Engineer: What surface of the target does this antibody Fv cover?

Analyst: The target is an IscA/HesB family protein from Desulfovibrio. The Fv covers a largely hydrophobic patch formed by a helix and neighbouring strands, plus the surrounding loops. Every structure and binding outcome here is a computer prediction, with nothing measured.

Engineer: The target sequence is: MITLSESASKELASFFASHDDAKKSIRVFFAPGGCCGPVASMALDDASDSDETEVLDGITFCMQKDLYEKVGAVSVDLGYMGFSITTERPFADPGQSSCSSCGGSCSSCH

The starting Fv is: VH: DVQLQESGPGLVKPSQSLSLTCSVTGYSITSSALWSWIRQFPGNKLEWMGYISYEGRTDFNPSLKSRFSITRDTSKNQFFLKLNSVTTEDTATYYCTRYEFLEETFSFWGQGTSVTVSS VL: DIQLTQTTSSLSASLGDRVTISCRASQDIGGFLNWYQQKPDGTVKLLIYYASFLHSGVPSRFTASGSGRDYSLAISNLEQEDIATYFCQQYYNGPLTFGGGTKLEIK

Here is the predicted structure of the unmutated complex.
Amino acid sequence: MITLSESASKELASFFASHDDAKKSIRVFFAPGGCCGPVASMALDDASDSDETEVLDGITFCMQKDLYEKVGAVSVDLGYMGFSITTERPFADPGQSSCSSCGGSCSSCH
Amino acid sequence: DVQLQESGPGLVKPSQSLSLTCSVTGYSITSSALWSWIRQFPGNKLEWMGYISYEGRTDFNPSLKSRFSITRDTSKNQFFLKLNSVTTEDTATYYCTRYEFLEETFSFWGQGTSVTVSS
Amino acid sequence: DIQLTQTTSSLSASLGDRVTISCRASQDIGGFLNWYQQKPDGTVKLLIYYASFLHSGVPSRFTASGSGRDYSLAISNLEQEDIATYFCQQYYNGPLTFGGGTKLEIK
């Protein structure tokens, strides 16, 4: 379900080492992303019965079962100011995600 | 516990350079994060100035143009700002912060240091 | 640059009240908005990330919501320690920008 790059794994370990009261449970989901379309994202959240789950490095990763069926395996790497999250299959049809209306550069677009 | 503390002169003359130090304890600046500077002007307006990453890469607010740089000394676990050609418009409280990749937030802040630019 | 407007610069409320602080973006920011608390002594703490997620250790009486251009922070059962200025901050597009702040006082 989830593959962490070496740098992503290190970053997650570093986060939880400095945040003792944070529960080691992370949801993978797609955010609306404004004009650039849906963006794969992560947030701290507990798993539910509707989730697929996997434990990596003592961290529980969860995502909706319907989402996992749609997008398949998830790869997590570090990006420039956040995690770069890619999926085996696209969440939206290839022509739907456009940055043309974001008012310029997409280099910092979510 | 991770702590950040700013230090440097509180008064700088116009046209000179402002230099500030952020000292980090409880966490290595080479382990993770983007080590950032944010300033607060009189009247409460906050401005993100830029960062230096755990790997030493930098990115800056375009509003500061070429006046601004961030460097670090990993052996002292410190990072620095330098702002050249200051004017009274650079009078602000300067905060150093740790930006978190996971939440995409500034979750650790120093106490801030007041800098006045005046002749 | 993306401008964040907090139209209420100051508000007063009583202990135990519920207050709501608003933040409006100059464009759709897709929920990429955080909330911070600045105490009178200048101490800044993260409250909310990604529009509605509570940062670890933050009391549950803080809640937040929003989408598109419009976001809000709500504080229930106000306590004396909630005297602070509250800032929204967007991270949809660079440069990162903050709202002008809303100062909360307890009368």
């Amino acid at each position: 379900m989830i593959t962490l790059s070496e740098s992503a794994s290190k970053e997650l370990a570093s986060f939880f080492a400095s945040h003792d009261d944070a529960k080691k449970s992370i949801r993978v989901f797609f955010a609306p992303g404004g004009c650039c379309g849906p963006v794969a994202s992560m947030a701290l959240d507990d798993a539910s019965d509707s989730d697929e789950t996997e434990v990596l490095d003592g961290i529980t990763f969860c995502m909706q079962k319907d989402l996992y069926e749609k997008v398949g395996a998830v790869s997590v790497d570090l990006g420039y100011m956040g995690f770069s999250i890619t999926t085996e299959r696209p969440f939206a049809d290839p022509g739907q995600s456009s940055c043309s209306s974001c008012g310029g550069s997409c280099s910092s677009c979510h | 516990d991770v702590q950040l503390q700013e230090s440097g002169p509180g008064l700088v003359k116009p046209s000179q350079s402002l230099s500030l130090t952020c000292s980090v304890t409880g966490y290595s600046i080479t382990s993770s994060a983007l080590w950032s500077w944010i300033r607060q002007f009189p009247g409460n307006k906050l401005e993100w100035m830029g960062y230096i990453s755990y790997e030493g890469r930098t990115d800056f607010n375009p509003s500061l143009k070429s006046r601004f740089s961030i460097t670090r000394d990993t052996s002292k676990n410190q990072f620095f700002l330098k702002l050249n050609s200051v004017t009274t418009e650079d009078t602000a409280t300067y905060y150093c912060t740790r930006y978190e990749f996971l939440e995409e937030t500034f979750s650790f802040w120093g106490q801030g240091t007041s800098v006045t630019v005046s002749s | 640059d993306i401008q964040l407007t907090q139209t209420t610069s100051s508000l007063s409320a009583s202990l135990g009240d519920r207050v709501t602080i608003s933040c409006r973006a100059s464009q759709d920011i897709g929920g990429f908005l955080n909330w911070y608390q600045q105490k009178p002594d200048g101490t800044v703490k993260l409250l909310i990330y990604y529009a509605s997620f509570l940062h670890s250790g933050v009391p549950s009486r803080f809640t937040a919501s929003g989408s598109g251009r419009d976001y809000s922070l709500a504080i229930s059962n106000l306590e004396q320690e909630d005297i602070a200025t509250y800032f929204c901050q967007q991270y949809y597009n660079g440069p990162l920008t903050f709202g002008g702040g809303t100062k909360l006082e307890i009368k």

Analyst: Numbering runs sequentially along each chain, without an antibody scheme. Binder residues are marked heavy or light, and each design is compared with the incumbent, the best so far.

Engineer: Does heavy Glu100 to Thr improve binding?

Analyst: No, predicted binding worsens. Either side chain at this CDR-H3 position only grazes target Phe15 and His19, so local contacts don't explain the loss.

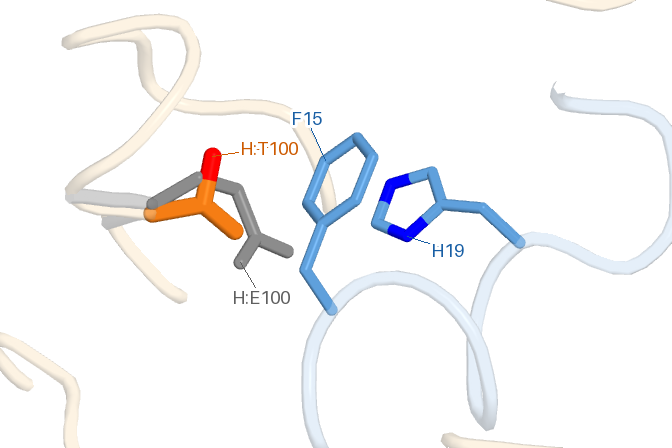
Heavy Glu100 to Thr beside target Phe15 and His19, with the old side chain gray, the new orange and target residues blue. Only one of the repeated predictions is pictured each time, with dashes for its possible hydrogen bonds; the discussion ignores those that don't recur across predictions.

Engineer: Do heavy Glu103 to Leu, light Gly30 to Tyr and light Phe32 to Arg favour binding or disfavour it?

Analyst: They favour it in the prediction, and this becomes the incumbent. Heavy Leu103 keeps the contact with target Phe15 and adds Leu44, plausibly suiting that greasy surface better than a carboxylate. In CDR-L1, light Tyr30 lies against target Pro32 and Gly33, while light Arg32 trades packing on target His110 for a hydrogen bond to the Pro32 backbone. No single mutation can take the credit.

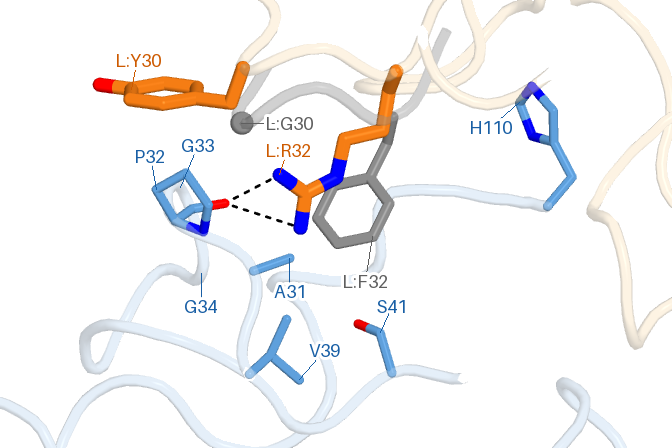
Light Phe32 to Arg and Gly30 to Tyr near target Pro32, Gly33 and His110.

Engineer: Are heavy Tyr99 to Thr, Leu102 to Phe and Phe108 to Gly bad news for binding?

Analyst: Yes, predicted binding suffers badly. In the incumbent, heavy Leu102 nestles among target Leu12, Phe15, Met42 and Phe83, heavy Phe108 rests on target Ser18 and His19, and heavy Tyr99 has no lasting contact. The mutant cannot be placed reliably, so its contacts offer no explanation.

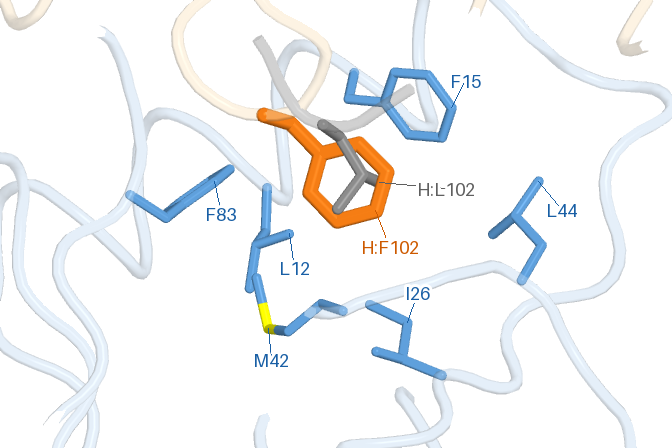
Heavy Leu102 to Phe with target Leu12, Phe15, Met42 and Phe83.

Engineer: True or false: heavy Phe101 to His, heavy Leu103 to Tyr and light Ser56 to Asn strengthen binding.

Analyst: False; modelled binding gets much weaker. Heavy His101 still meets target Leu78, Met81, Gly82 and Phe83, and adds a hydrogen bond to Glu11. Heavy Tyr103 keeps leucine's partners, while light Asn56 retains target Ala22 but loses Asp21. Polar groups may be costly on the hydrophobic patch, even with packing preserved.

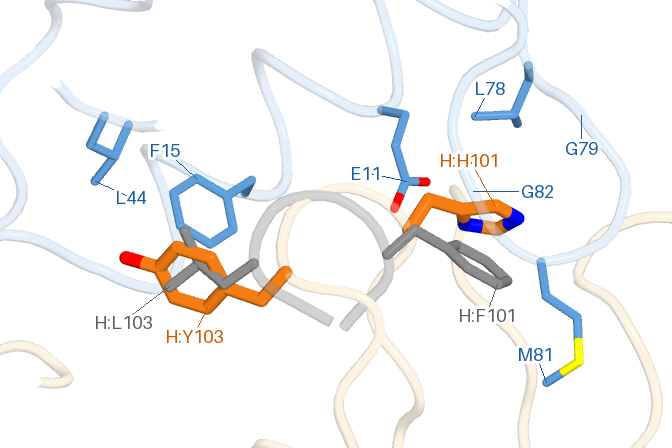
Heavy Phe101 to His and Leu103 to Tyr with target Glu11, Phe15, Leu44 and Leu78.

Engineer: Should light Tyr49 to Arg, Tyr91 to Leu and Tyr92 to Ser keep, gain or lose binding?

Analyst: They are expected to lose binding. Light Tyr49, in the framework, and light Tyr92, in CDR-L3, hydrogen-bond to the backbones of target Leu44 and Gly33 respectively. Neither replacement holds a contact, and the binder shifts. Light position 91 has no stable partner either way.

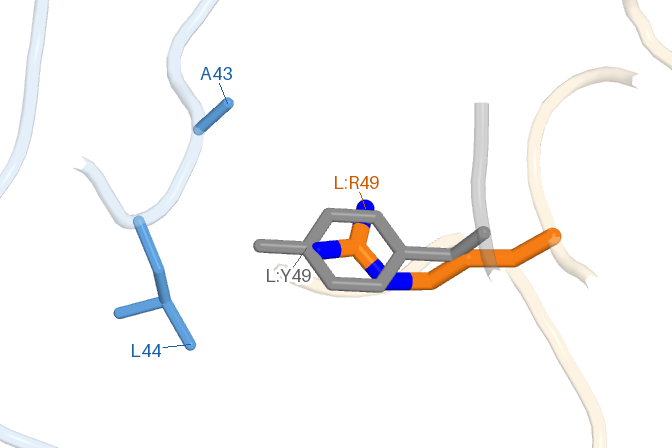
Light Tyr49 to Arg beside target Ala43 and Leu44.

Engineer: True or false: heavy Ser53 to Tyr, light Tyr49 to Ile and light Pro95 to Val would cost some binding.

Analyst: True, predicted binding drops. Light Ile49 has no hydroxyl for the target Leu44 backbone and falls out of contact. Heavy position 53 only brushes target Tyr80 before and after, and light position 95 stays unengaged.

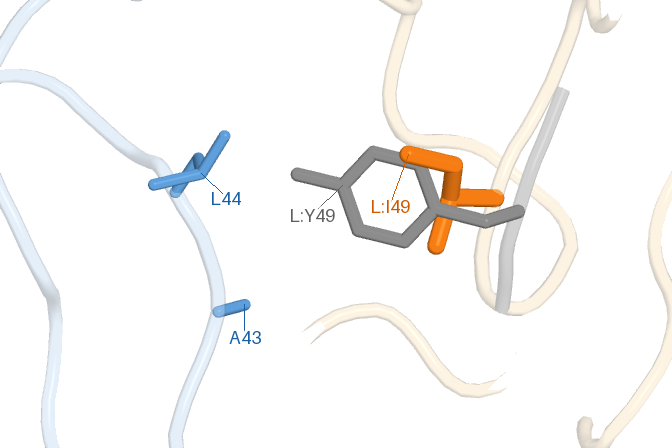
Light Tyr49 to Ile beside target Ala43 and Leu44.

Engineer: Does heavy Leu103 to Tyr alone improve binding?

Analyst: No, it makes computed binding worse. Tyrosine keeps target Phe15 and Leu44 and even reaches His19, while heavy Phe108 leaves target Ser18. I infer that this site prefers a compact, nonpolar side chain.

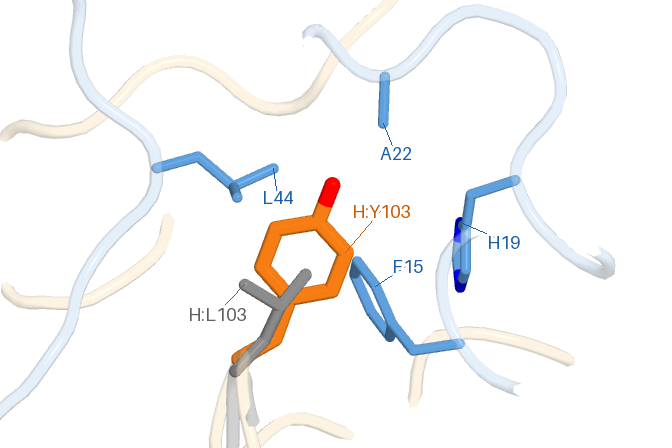
Heavy Leu103 to Tyr with target Phe15, His19 and Leu44.

Engineer: Does heavy Glu100 to Asp favour binding or disfavour it?

Analyst: Neither, the prediction suggests, so the incumbent stays. In this background both acids lean on target Phe15 and hydrogen-bond to His19, so the shorter one apparently does the same job.

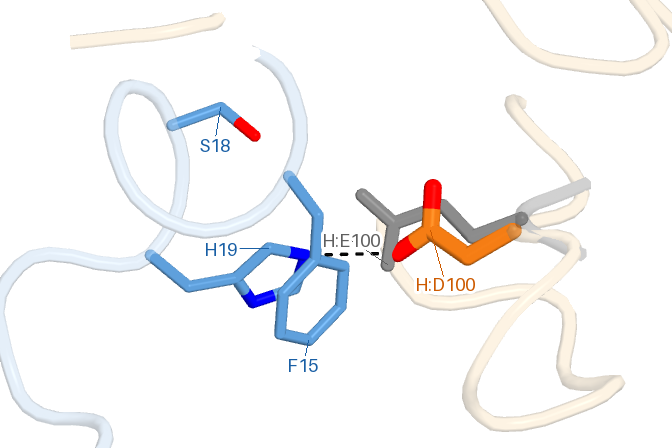
Heavy Glu100 to Asp with target Phe15, Ser18 and His19.

Engineer: Are heavy Arg98 to Gln, light Tyr50 to Arg and light Phe53 to Asn bad news?

Analyst: No, the prediction is neutral, and they are not carried forward. Heavy Gln98 loses the hydrogen bond to target Ser18. In CDR-L2, light Arg50 only skims target Phe29, where tyrosine packs, and light Asn53 releases target Ala43 and Asp45. Those contacts may be dispensable, or offset by gains such as heavy Leu102 reaching target Leu44.

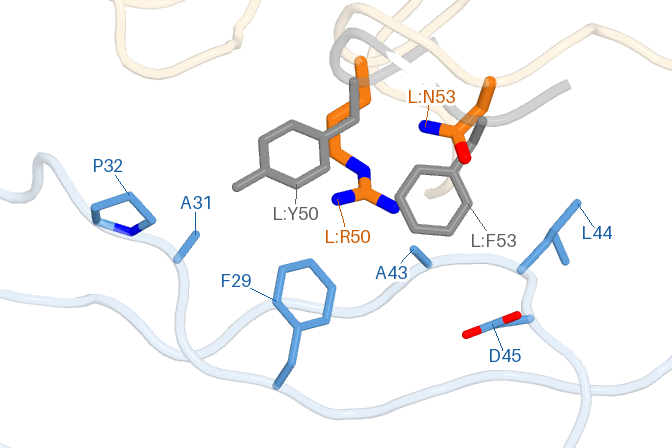
Light Tyr50 to Arg and Phe53 to Asn with target Phe29, Ala43 and Asp45.

Engineer: True or false: heavy Glu55 to Asp, light Tyr91 to Phe and light Tyr92 to Glu strengthen binding.

Analyst: False; predicted binding weakens. Light Glu92 gives up tyrosine's packing and hydrogen bond at target Gly33, merely grazing Gly34 and Cys35. The other mutated positions have little contact to lose, making that ring a plausible but unproven cause.

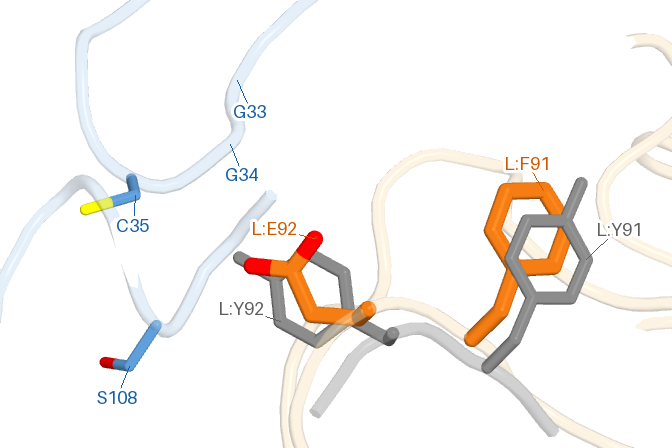
Light Tyr92 to Glu and Tyr91 to Phe near target Gly33, Gly34 and Cys35.

Engineer: Is light Pro95 to Val alone expected to keep, gain or lose binding?

Analyst: It is expected to keep it, leaving the incumbent in place. Neither residue holds onto the target. The earlier loss involving this mutation therefore probably comes from heavy Tyr53, light Ile49 or the combination.

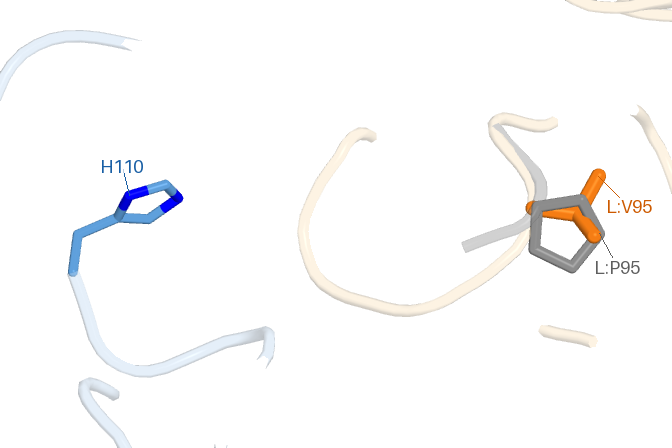
Light Pro95 to Val with target His110.

Engineer: True or false: heavy Leu102 to Trp, light Tyr91 to Gln and light Asn93 to Thr would cost some binding.

Analyst: True, and the predicted loss is large. Heavy Trp102 keeps leucine's partners and adds target Ile26, Ala43 and Leu44, but heavy Leu103 comes off target Leu44 and light Tyr92 off target Gly33. The light replacements hardly touch the target. The bulky indole may crowd the pocket and displace its neighbours.

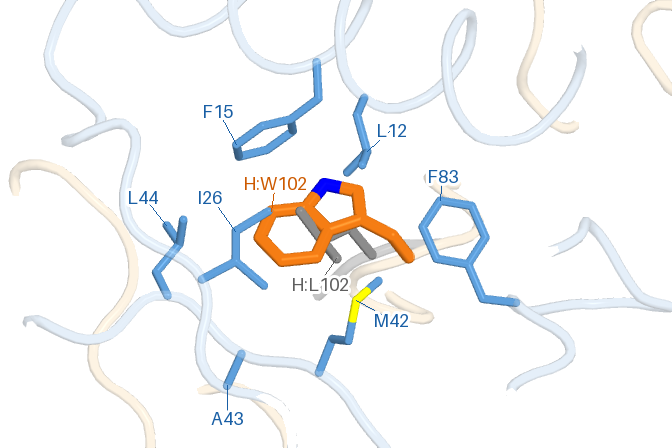
Heavy Leu102 to Trp among target Leu12, Phe15, Ile26, Met42 and Leu44.

Engineer: Do heavy Tyr99 to Trp, heavy Leu102 to Tyr and light His55 to Gln improve binding?

Analyst: No, modelled binding is far worse. Heavy Trp99 engages target Met81, and light position 55 still just brushes target His19. Heavy Tyr102 spreads across the pocket and bonds to the target Leu44 backbone, while heavy Leu103 and light Tyr49 lose that residue. Crowding again seems possible, although no design isolates it.

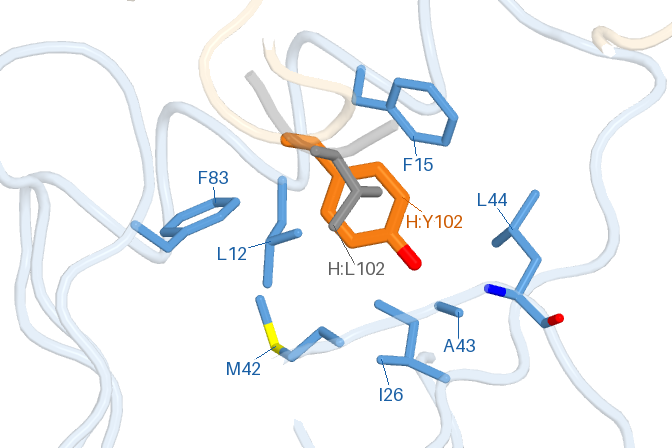
Heavy Leu102 to Tyr among target Phe15, Met42, Leu44 and Phe83.

Engineer: Does heavy Ala33 to Gly favour binding or disfavour it?

Analyst: It favours predicted binding, giving a new incumbent. Alanine has no stable contact here in CDR-H1, and glycine only grazes target Glu11. Elsewhere, heavy Tyr27 bonds to the target Ser14 backbone, heavy Tyr51 bonds to target Tyr80, and heavy Leu34 meets target Met81, though light Ser56 loses its packing. Removing the methyl may let the loop settle differently.

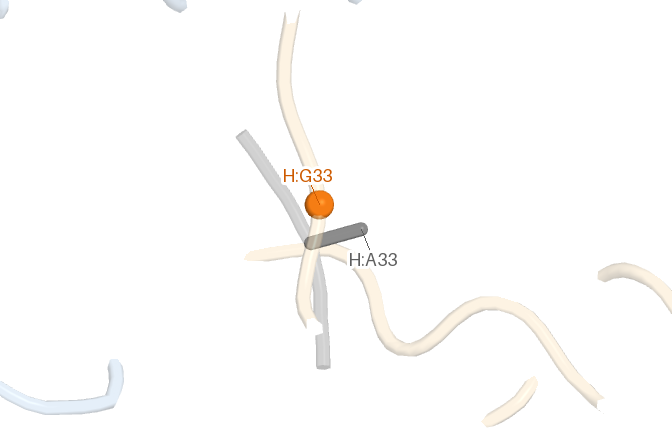
Heavy Ala33 to Gly, with no target residue near enough to draw.

Engineer: Is heavy Tyr99 to Gln bad news?

Analyst: Yes, computed binding suffers greatly. In this incumbent, heavy Tyr99 rests against target Met81 and hydrogen-bonds to its backbone. Glutamine does neither, and heavy Leu34 also loses that methionine, suggesting the ring helps organise the surrounding interface.

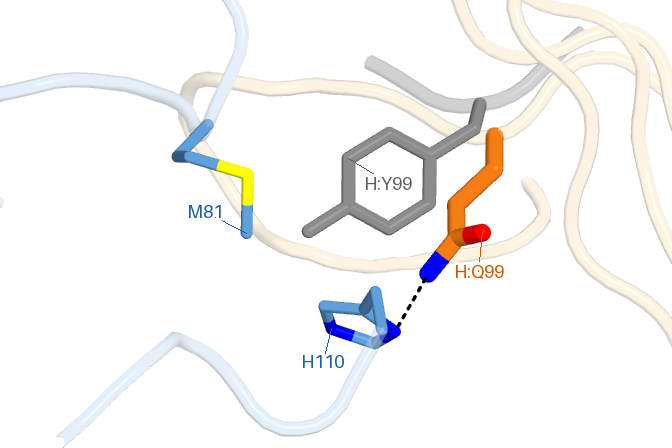
Heavy Tyr99 to Gln with target Met81 and His110.

Engineer: True or false: heavy Arg98 to Leu strengthens binding.

Analyst: False; predicted binding is essentially unchanged, and arginine stays. Leucine drops the hydrogen bond to target Ser18, but heavy Glu100 picks one up there, perhaps compensating.

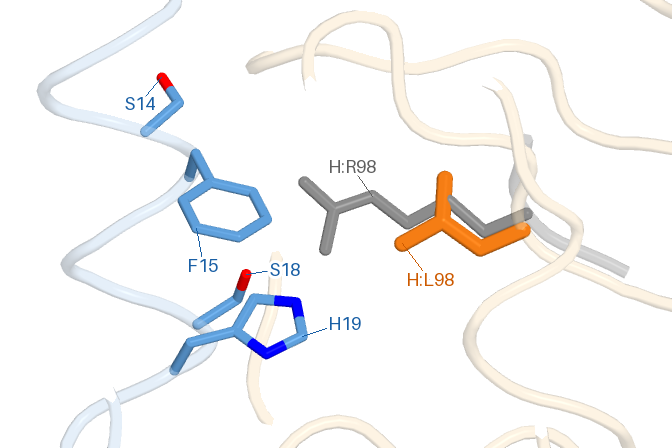
Heavy Arg98 to Leu near target Ser14, Phe15, Ser18 and His19.

Engineer: Would heavy Ser32 to Gly keep, gain or lose binding?

Analyst: It is predicted to keep it, without displacing the incumbent. Serine's hydrogen bond to target Glu11 disappears, but the backbone of heavy Gly33 supplies another, which may explain the tolerance.

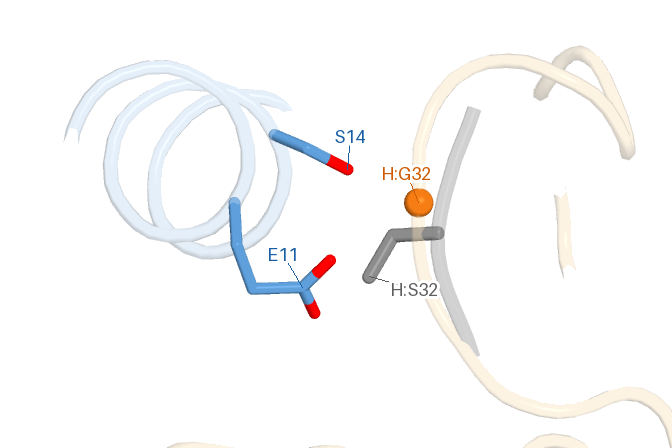
Heavy Ser32 to Gly near target Glu11 and Ser14.

Engineer: Which design is best overall?

Analyst: The one carrying heavy Ala33 to Gly and Glu103 to Leu with light Gly30 to Tyr and Phe32 to Arg. It is predicted to bind far better than the start, with a confidently modelled interface.

Its sequence is: VH: DVQLQESGPGLVKPSQSLSLTCSVTGYSITSSGLWSWIRQFPGNKLEWMGYISYEGRTDFNPSLKSRFSITRDTSKNQFFLKLNSVTTEDTATYYCTRYEFLLETFSFWGQGTSVTVSS VL: DIQLTQTTSSLSASLGDRVTISCRASQDIYGRLNWYQQKPDGTVKLLIYYASFLHSGVPSRFTASGSGRDYSLAISNLEQEDIATYFCQQYYNGPLTFGGGTKLEIK

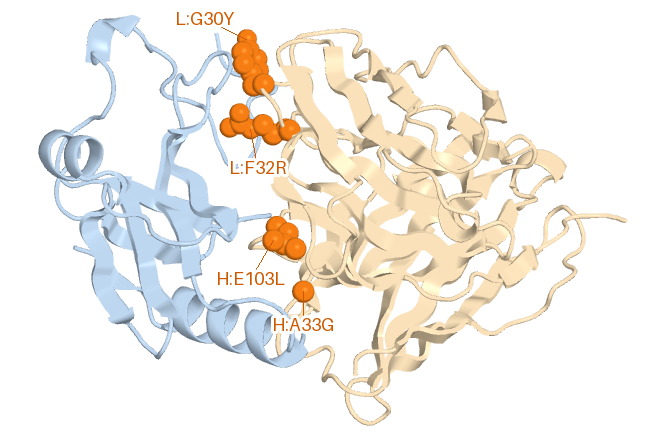
The whole final complex, target pale blue and binder pale orange, with side chains that differ from the start as orange spheres.

Engineer: What does this target want from a binder?

Analyst: The predictions favour a hydrophobic CDR-H3 that fits without crowding: heavy Tyr99 on target Met81, heavy Phe101 against target Leu78 and Phe83, and leucines at heavy 102 and 103 around target Phe15 and Leu44. They also favour glycine at heavy 33 and an acid at heavy 100. Grouped mutations suggest keeping light Tyr30, Arg32 and Tyr92 by the target's Pro32 loop, and light Tyr49 by target Leu44. The side-chain hydrogen bonds from heavy 32 and 98 look replaceable.

They argue against glutamine at heavy 99 and tyrosine at heavy 103 and, less directly, against histidine at heavy 101 or aromatic rings at heavy 102, even where these add contacts.